Q: A tryptophan on a helix marks this site on a DUF2750 domain-containing protein from Arcobacteraceae.

The target sequence is: MTVLIPVDSTNRDECVIASIEENKSWAFVTLDGGKISKIEFVERREDISVWIDAVVVINELEYVWPFMDEGIIALIAPTQKSIDEIVEAFLFKDLHDFTV

The starting design, a 74-residue minibinder, is: QSVAGLSPRDRRELAEFEREIAELEREDLSSTDRKFLAWLREAAREDAGRSGWAAAERYVILLGNLRAARRRAQ

The predicted pose of the binder on its target:
């Protein structure tokens, strides 16, 4: 299970979700057995060559159509900021679905 | 939904928005971006016609976010 998150820095402990426009990096999170097994910070979305299951964004106004066209699920983190908060909410299905 | 009932100010805002979309449509766009712009134009026009330009202002933000995504791809 893989989750993509635009973040404001590459500091695993301090970064928080940012808008796609304002992001400094993509956090590419691999989950295995309900746990984070790897986090990769990648400058460009295009540098990710493996399958992405979901992308998490800050609100419903983010431009996610290119992700959805690839079959990637788009989710909203309405209150979660850190990678750990977002992953927890993802696993418990607390993130909001994209509704057009 | 008709835009004929919009105030002169609201008609100017919608017209300006539609001009911005038309300028982008002249660029070399991905299929996804072109479909999004077509949807955006119609959605903004429908919401503005139903409830005035204030109901369509969120589409300006969406357009801005598309433009930002294109800038990052360059």
């Amino acid at each position: 299970m893989t989750v993509l998150i635009p973040v404001d820095s590459t500091n695993r402990d301090e970064c928080v979700i940012a808008s796609i426009e304002e992001n400094k990096s993509w956090a590419f999170v691999t989950l295995d057995g309900g746990k984070i097994s790897k986090i990769e910070f990648v400058e460009r979305r295009e540098d990710i060559s493996v399958w992405i299951d979901a992308v998490v964004v800050i609100n419903e106004l983010e431009y996610v159509w290119p992700f959805m066209d690839e079959g990637i699920i788009a989710l909203i983190a309405p209150t979660q900021k850190s990678i750990d908060e977002i992953v927890e909410a993802f696993l418990f299905k607390d993130l909001h679905d994209f509704t057009v | 939904q008709s835009v004929a009932g919009l105030s002169p100010r609201d008609r100017r805002e919608l017209a300006e928005f539609e001009r911005e979309i038309a300028e982008l449509e002249r660029e070399d766009l991905s299929s996804t971006d072109r479909k999004f712009l077509a949807w955006l134009r119609e959605a903004a026009r429908e919401d503005a016609g139903r409830s005035g330009w204030a109901a369509a202002e969120r589409y300006v933000i969406l357009l801005g976010n598309l433009r930002a995504a294109r800038r990052r791809a360059q």

How do the two meet?

A: Binder helix 2 lies against that tryptophan, Trp65, and the target's nearby Tyr63, Pro66 and Asp69. Helix 3 meets the target's loop residues Glu21, Leu61 and Tyr63. All structures and binding outcomes here are computed, and none is measured. Each mutant is made from, and compared with, the best design so far, called the reference.

Q: What happens on changing binder lysine 35 to arginine? The lysine, on helix 2, only grazes target Trp65.

A: The mutant outperforms the starting design in silico and becomes the reference. Arg35 rests against Trp65 and forms a salt bridge with target Asp69. Its flat, charged guanidinium group probably suits an aromatic ring with an acid beside it.

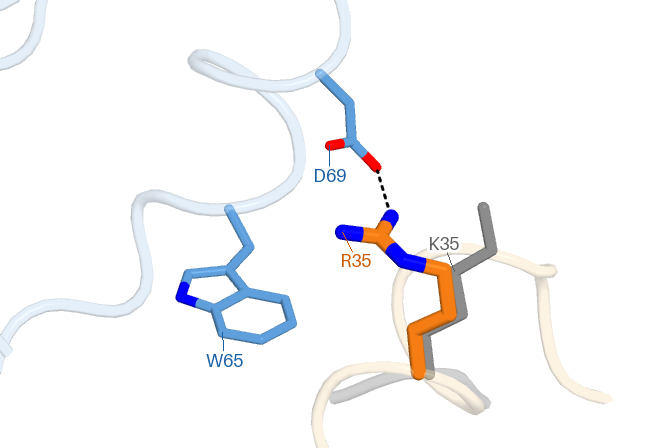
Lysine 35 to arginine, with the old side chain gray, the new one orange, and target Trp65 and Asp69 blue. The close-ups each come from a single predicted structure, whose polar contacts are dashed; the text follows the consensus of the predictions, so the two can differ.

Q: On helix 3, Leu62 touches target Leu61. What about leucine 62 to methionine?

A: The predicted effect is positive, and the mutation is kept. Met62 still touches Leu61, while binder Arg58 gains a salt bridge with target Glu60. The flexible methionine may let the helix settle more comfortably.

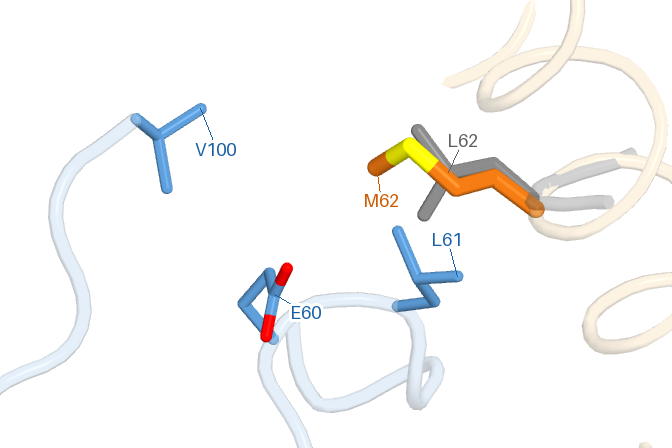
Leucine 62 to methionine, with target Glu60, Leu61 and Val100.

Q: And arginine 35 to isoleucine, where the arginine meets target Trp65 and Asp69?

A: That is expected to hurt, so Arg35 stays. Isoleucine hardly reaches Trp65, the salt bridge disappears, and binder Trp39 loses touch with target Val100. A short, branched hydrocarbon apparently lacks the reach and charge useful here.

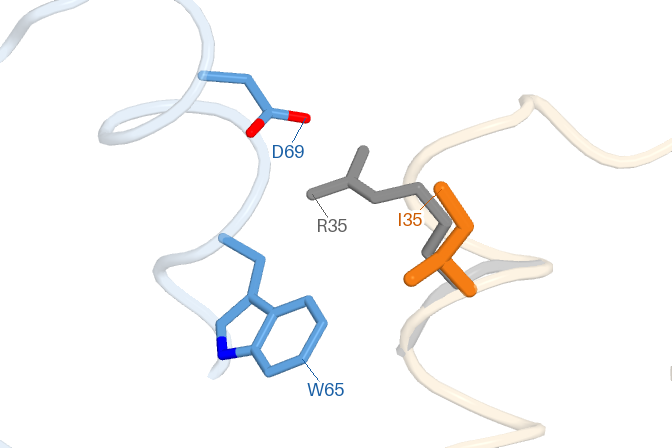
Arginine 35 to isoleucine, beside target Trp65 and Asp69.

Q: Suppose we combine phenylalanine 36 to methionine with arginine 71 to glycine. Phe36, on helix 2, lies against target Tyr63 and Trp65, and Arg71, on helix 3, pairs with target Glu21.

A: This is expected to be a much weaker binder and is dropped. Met36 touches both rings, but Gly71 has no lasting contact. Lost aromatic packing, the missing salt bridge and glycine's tendency to loosen helices could each contribute.

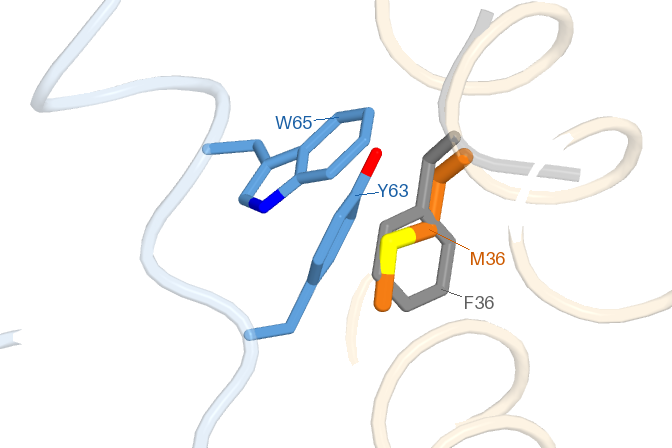
Phenylalanine 36 to methionine, with target Tyr63 and Trp65.

Q: How about methionine 62 to glutamine with arginine 72 to lysine, both on helix 3? Met62 contacts target Leu61, and Arg72 hydrogen-bonds to target Asn23 and the Glu21 backbone.

A: The pair is predicted to be tolerated, without gain, so the reference stands. Gln62 still contacts Leu61, while Lys72 leans on Glu21 and bonds to Asn23, including its backbone. Each replacement seems similar enough in reach to fill in.

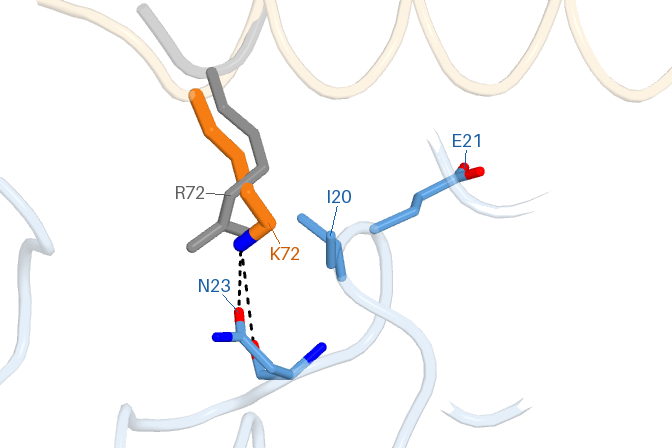
Arginine 72 to lysine, near target Ile20, Glu21 and Asn23.

Q: Phe17, on helix 1, has no stable target contact. What does phenylalanine 17 to leucine do?

A: Its predicted effect is neutral, and it is not kept. Leu17 also stays off the target. Binder Trp39 loses its contact with target Val100, which suggests that this contact matters little.

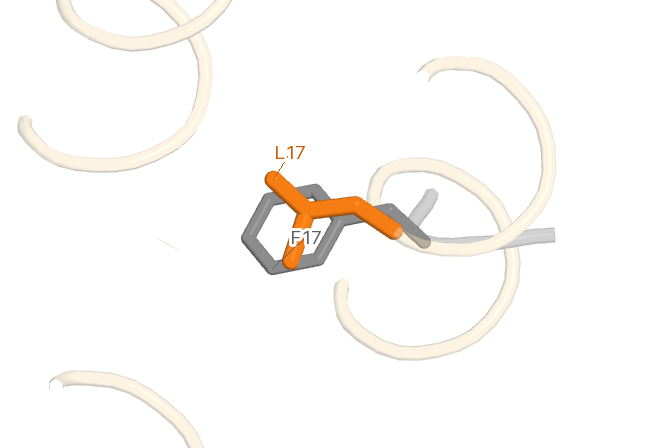
Phenylalanine 17 to leucine, with no target residue close enough to draw.

Q: What about tryptophan 39 to leucine? This helix 2 residue touches target Trp65 and Val100.

A: The mutant underperforms by a wide margin in silico, and Trp39 remains. Leu39 reaches only Trp65. Since the Val100 contact can go at little cost, the likelier cause is losing the broad indole surface against the target's tryptophan.

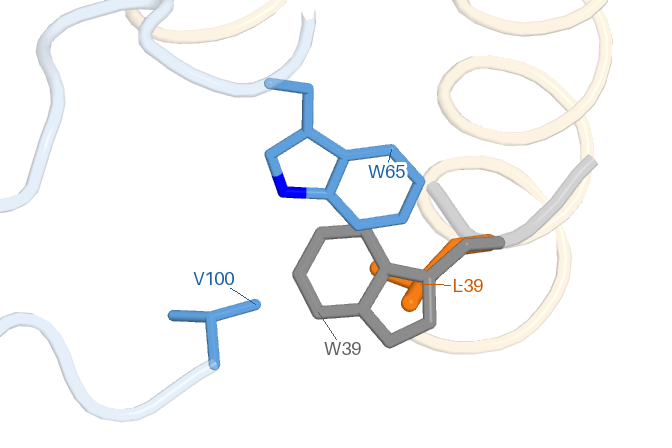
Tryptophan 39 to leucine, with target Trp65 and Val100.

Q: On helix 3, Leu66 contacts target Tyr63, and Ala68 contacts target Glu21. What comes of leucine 66 to phenylalanine plus alanine 68 to lysine?

A: Together they are predicted to be advantageous, and this mutant becomes the reference. Phe66 sits against Tyr63, while Lys68 keeps the Glu21 contact and adds a salt bridge to target Glu22. Binder Asn65 and Arg72 now press against Glu21, and Arg72 bonds to the backbone of target Ile20. In exchange, binder Asp33 no longer packs against Tyr63, and binder Arg71 loses its salt bridge. Aromatic packing and charge pairing may both help, but their shares cannot be separated.

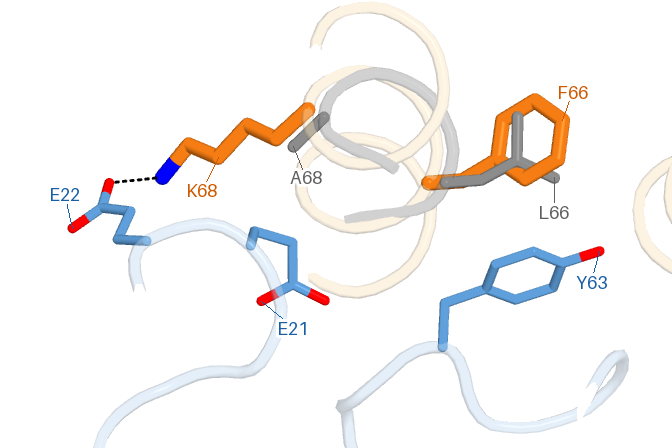
Alanine 68 to lysine and leucine 66 to phenylalanine, with target Glu21, Glu22 and Tyr63.

Q: Arg58, on helix 3, pairs with target Glu60 and touches Leu61. How does arginine 58 to lysine fare?

A: It matches the reference in silico and is not adopted. Lys58 loses the salt bridge and only brushes Leu61, so those contacts appear dispensable.

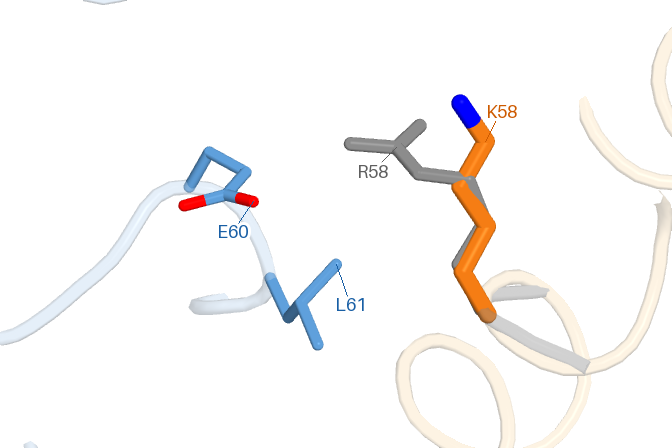
Arginine 58 to lysine, beside target Glu60 and Leu61.

Q: What about threonine 32 to glutamate with phenylalanine 66 to alanine? Thr32, on helix 2, nestles against target Trp65, Pro66 and Asp69 and hydrogen-bonds to that aspartate. Phe66 touches target Tyr63.

A: The predicted effect is strongly negative, and both are discarded. No reliable bound arrangement emerges, so new contacts cannot be described. Glutamate might repel Asp69, and alanine would remove a ring beside Tyr63. Either or both could be responsible.

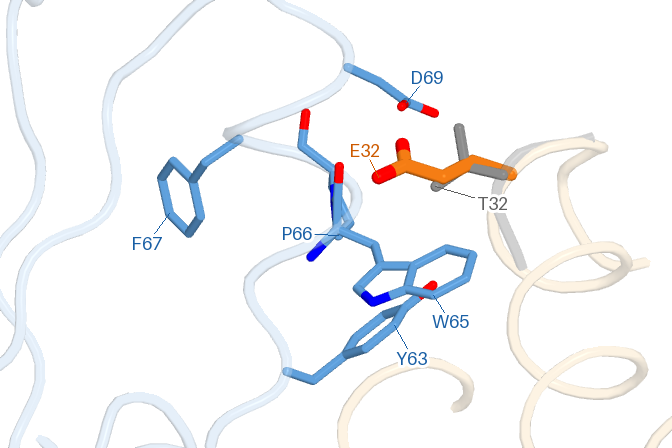
Threonine 32 to glutamate, overlaid on the earlier design's pose, with target Tyr63, Trp65, Pro66, Phe67 and Asp69.

Q: And isoleucine 61 to valine, where helix 3 meets target Leu61?

A: That is expected to neither help nor hurt, and Ile61 stays. Valine keeps the contact, so the extra carbon seems unnecessary.

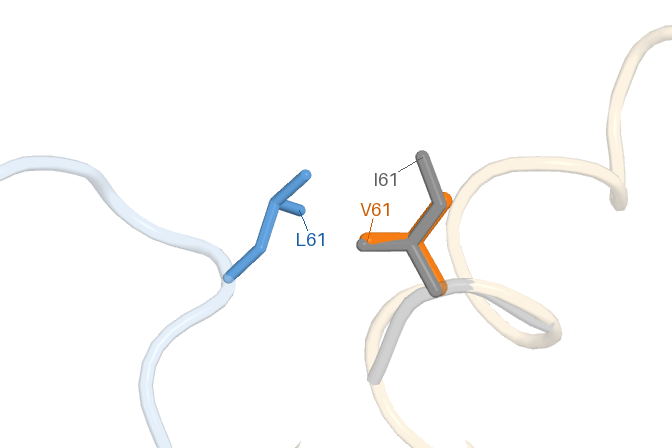
Isoleucine 61 to valine, next to target Leu61.

Q: Glu42, on helix 2, makes no lasting target contact. What follows from glutamate 42 to arginine?

A: The charge reversal is predicted to be tolerated, but the reference holds. Arg42 finds no partner either. Although the site is acidic, a positive charge probably needs an acid within reach to help.

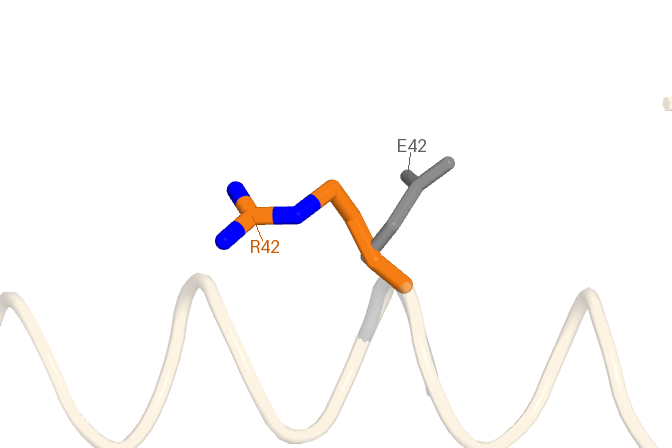
Glutamate 42 to arginine, with no target residue near enough to show.

Q: What of aspartate 28 to proline, at a binder loop position with no persistent target contact?

A: Predicted binding is about the same, so Asp28 stays. Pro28 does not engage the target, and the loop seems to accept its rigidity. The contact between binder Trp39 and target Val100 again disappears without evident cost.

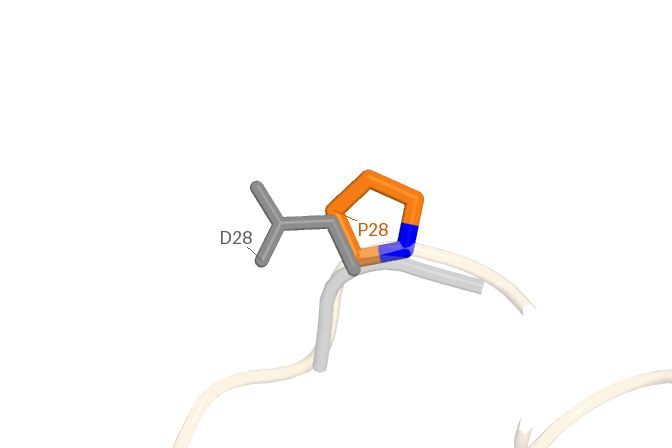
Aspartate 28 to proline, with no target residue in drawing range.

Q: Binder Asn65, on helix 3, touches target Glu21 and hydrogen-bonds to the Leu61 backbone. What does asparagine 65 to glycine do?

A: It is predicted to be damaging and is set aside. Gly65 loses the hydrogen bond and scarcely meets Glu21. Removing the side chain probably leaves a gap, and glycine may also destabilize the helix.

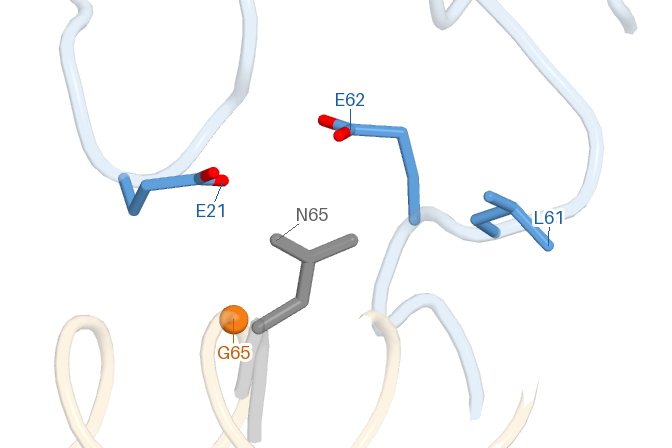
Asparagine 65 to glycine, with target Glu21, Leu61 and Glu62.

Q: Suppose glutamate 13 to arginine accompanies arginine 58 to lysine. Glu13, on helix 1, has no regular target partner, while Arg58 meets target Glu60 and Leu61.

A: The mutant performs on a par with the reference in silico, and neither mutation is kept. Arg13 stays off the target, and Lys58 again gives up the salt bridge and just skims Leu61. This supports a minor role for Arg58.

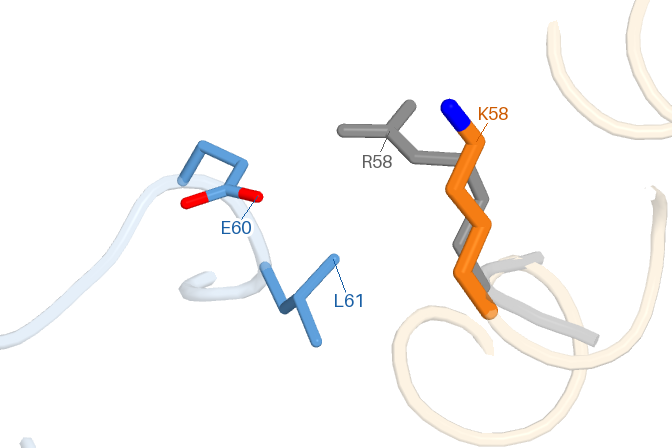
Arginine 58 to lysine, with target Glu60 and Leu61.

Q: What about threonine 32 to glutamine alone, at the position facing target Trp65, Pro66 and Asp69?

A: It is expected to hurt greatly, so Thr32 remains. Gln32 keeps the Pro66 and Asp69 contacts, including the hydrogen bond, but loses Trp65. Threonine's compact, branched shape probably fits against the ring as a longer chain cannot. The same problem could affect glutamate here.

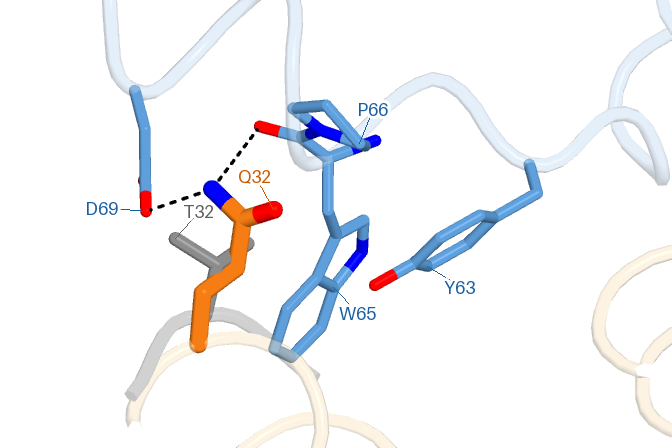
Threonine 32 to glutamine, with target Tyr63, Trp65, Pro66 and Asp69.

Q: And glutamate 25 to glutamine, on helix 1, where there is no stable target contact?

A: The predicted effect is negligible, leaving the reference as it is. Gln25 makes no steady contact either, so this charge seems unimportant to the interface.

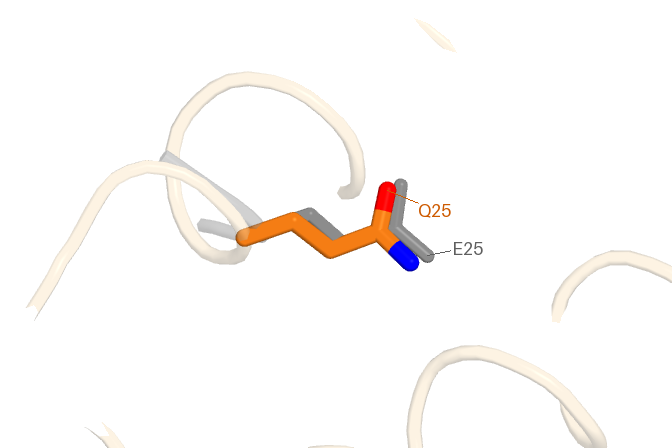
Glutamate 25 to glutamine, with no target residue close enough to appear.

Q: How does serine 51 to arginine combine with isoleucine 61 to valine? Ser51, on helix 2, lacks a target partner, and Ile61 touches target Leu61.

A: The mutant is expected to be neither a stronger nor a weaker binder and is not carried forward. Arg51 gains no partner and Val61 retains Leu61, which likely explains the tie.

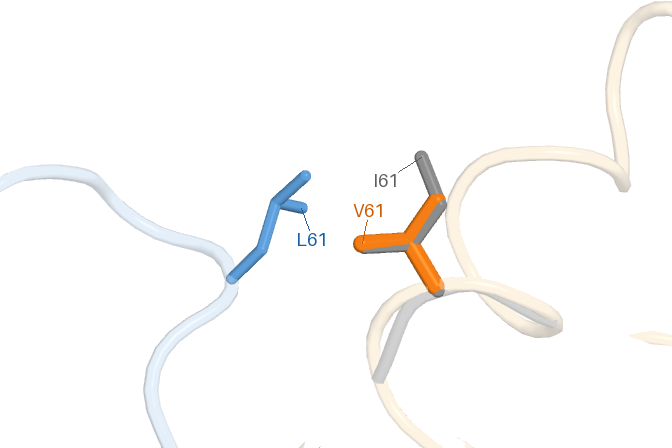
Isoleucine 61 to valine, with target Leu61.

Q: What happens with asparagine 65 to lysine, given the asparagine's contacts with target Glu21 and the Leu61 backbone?

A: It is predicted to be tolerated, with no advantage, so Asn65 stays. Lys65 lies against Glu21 and Leu61 and forms salt bridges with target Glu21 and Glu62, while binder Asp33 regains its packing against target Tyr63. These gains may just offset the lost backbone hydrogen bond. Taken with the glycine mutant, this suggests that the position needs a side chain that reaches the target.

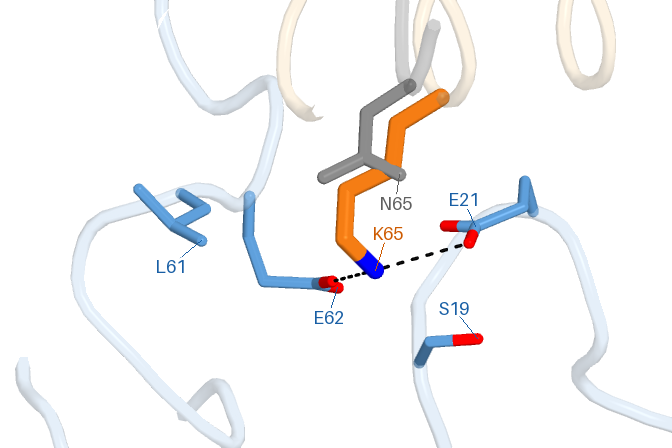
Asparagine 65 to lysine, with target Ser19, Glu21, Leu61 and Glu62.

Q: Which design comes out best overall?

A: The one carrying lysine 35 to arginine, leucine 62 to methionine, leucine 66 to phenylalanine and alanine 68 to lysine. It far outperforms the starting design in silico, and its interface is predicted with confidence.

Its sequence is: QSVAGLSPRDRRELAEFEREIAELEREDLSSTDRRFLAWLREAAREDAGRSGWAAAERYVIMLGNFRKARRRAQ

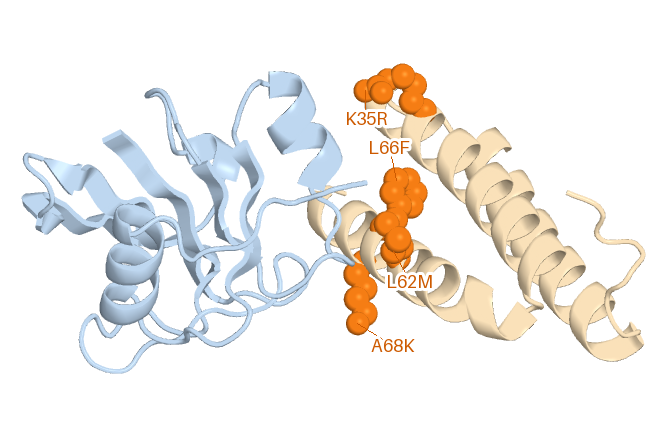
The whole final complex, with the target pale blue, the binder pale orange and side chains that differ from the start as orange spheres.

Q: So what does this target want from a binder?

A: The predictions favor a close fit around target Trp65. On binder helix 2, that means a compact threonine at 32, a broad tryptophan at 39 and an arginine at 35 that reaches target Asp69. Phenylalanines at binder positions 36 and 66 appear to suit target Tyr63, though that evidence comes only from double mutants.

On helix 3, they favor methionine over leucine at 62, against target Leu61, and a polar side chain such as asparagine or lysine at 65. Binder Lys68 and Arg72 supply positive charge and hydrogen bonds to the target loop from Ile20 to Asn23, although neither is tested alone. Binder positions 58 and 61 accept conservative replacements, and the mutations away from the interface make little predicted difference.

They argue against a longer side chain at binder position 32, a short hydrophobic one at 35, a smaller one at 39 and glycine at 65. Extra salt bridges do not always improve predicted binding, so preserving the fit around the target's tryptophan comes first.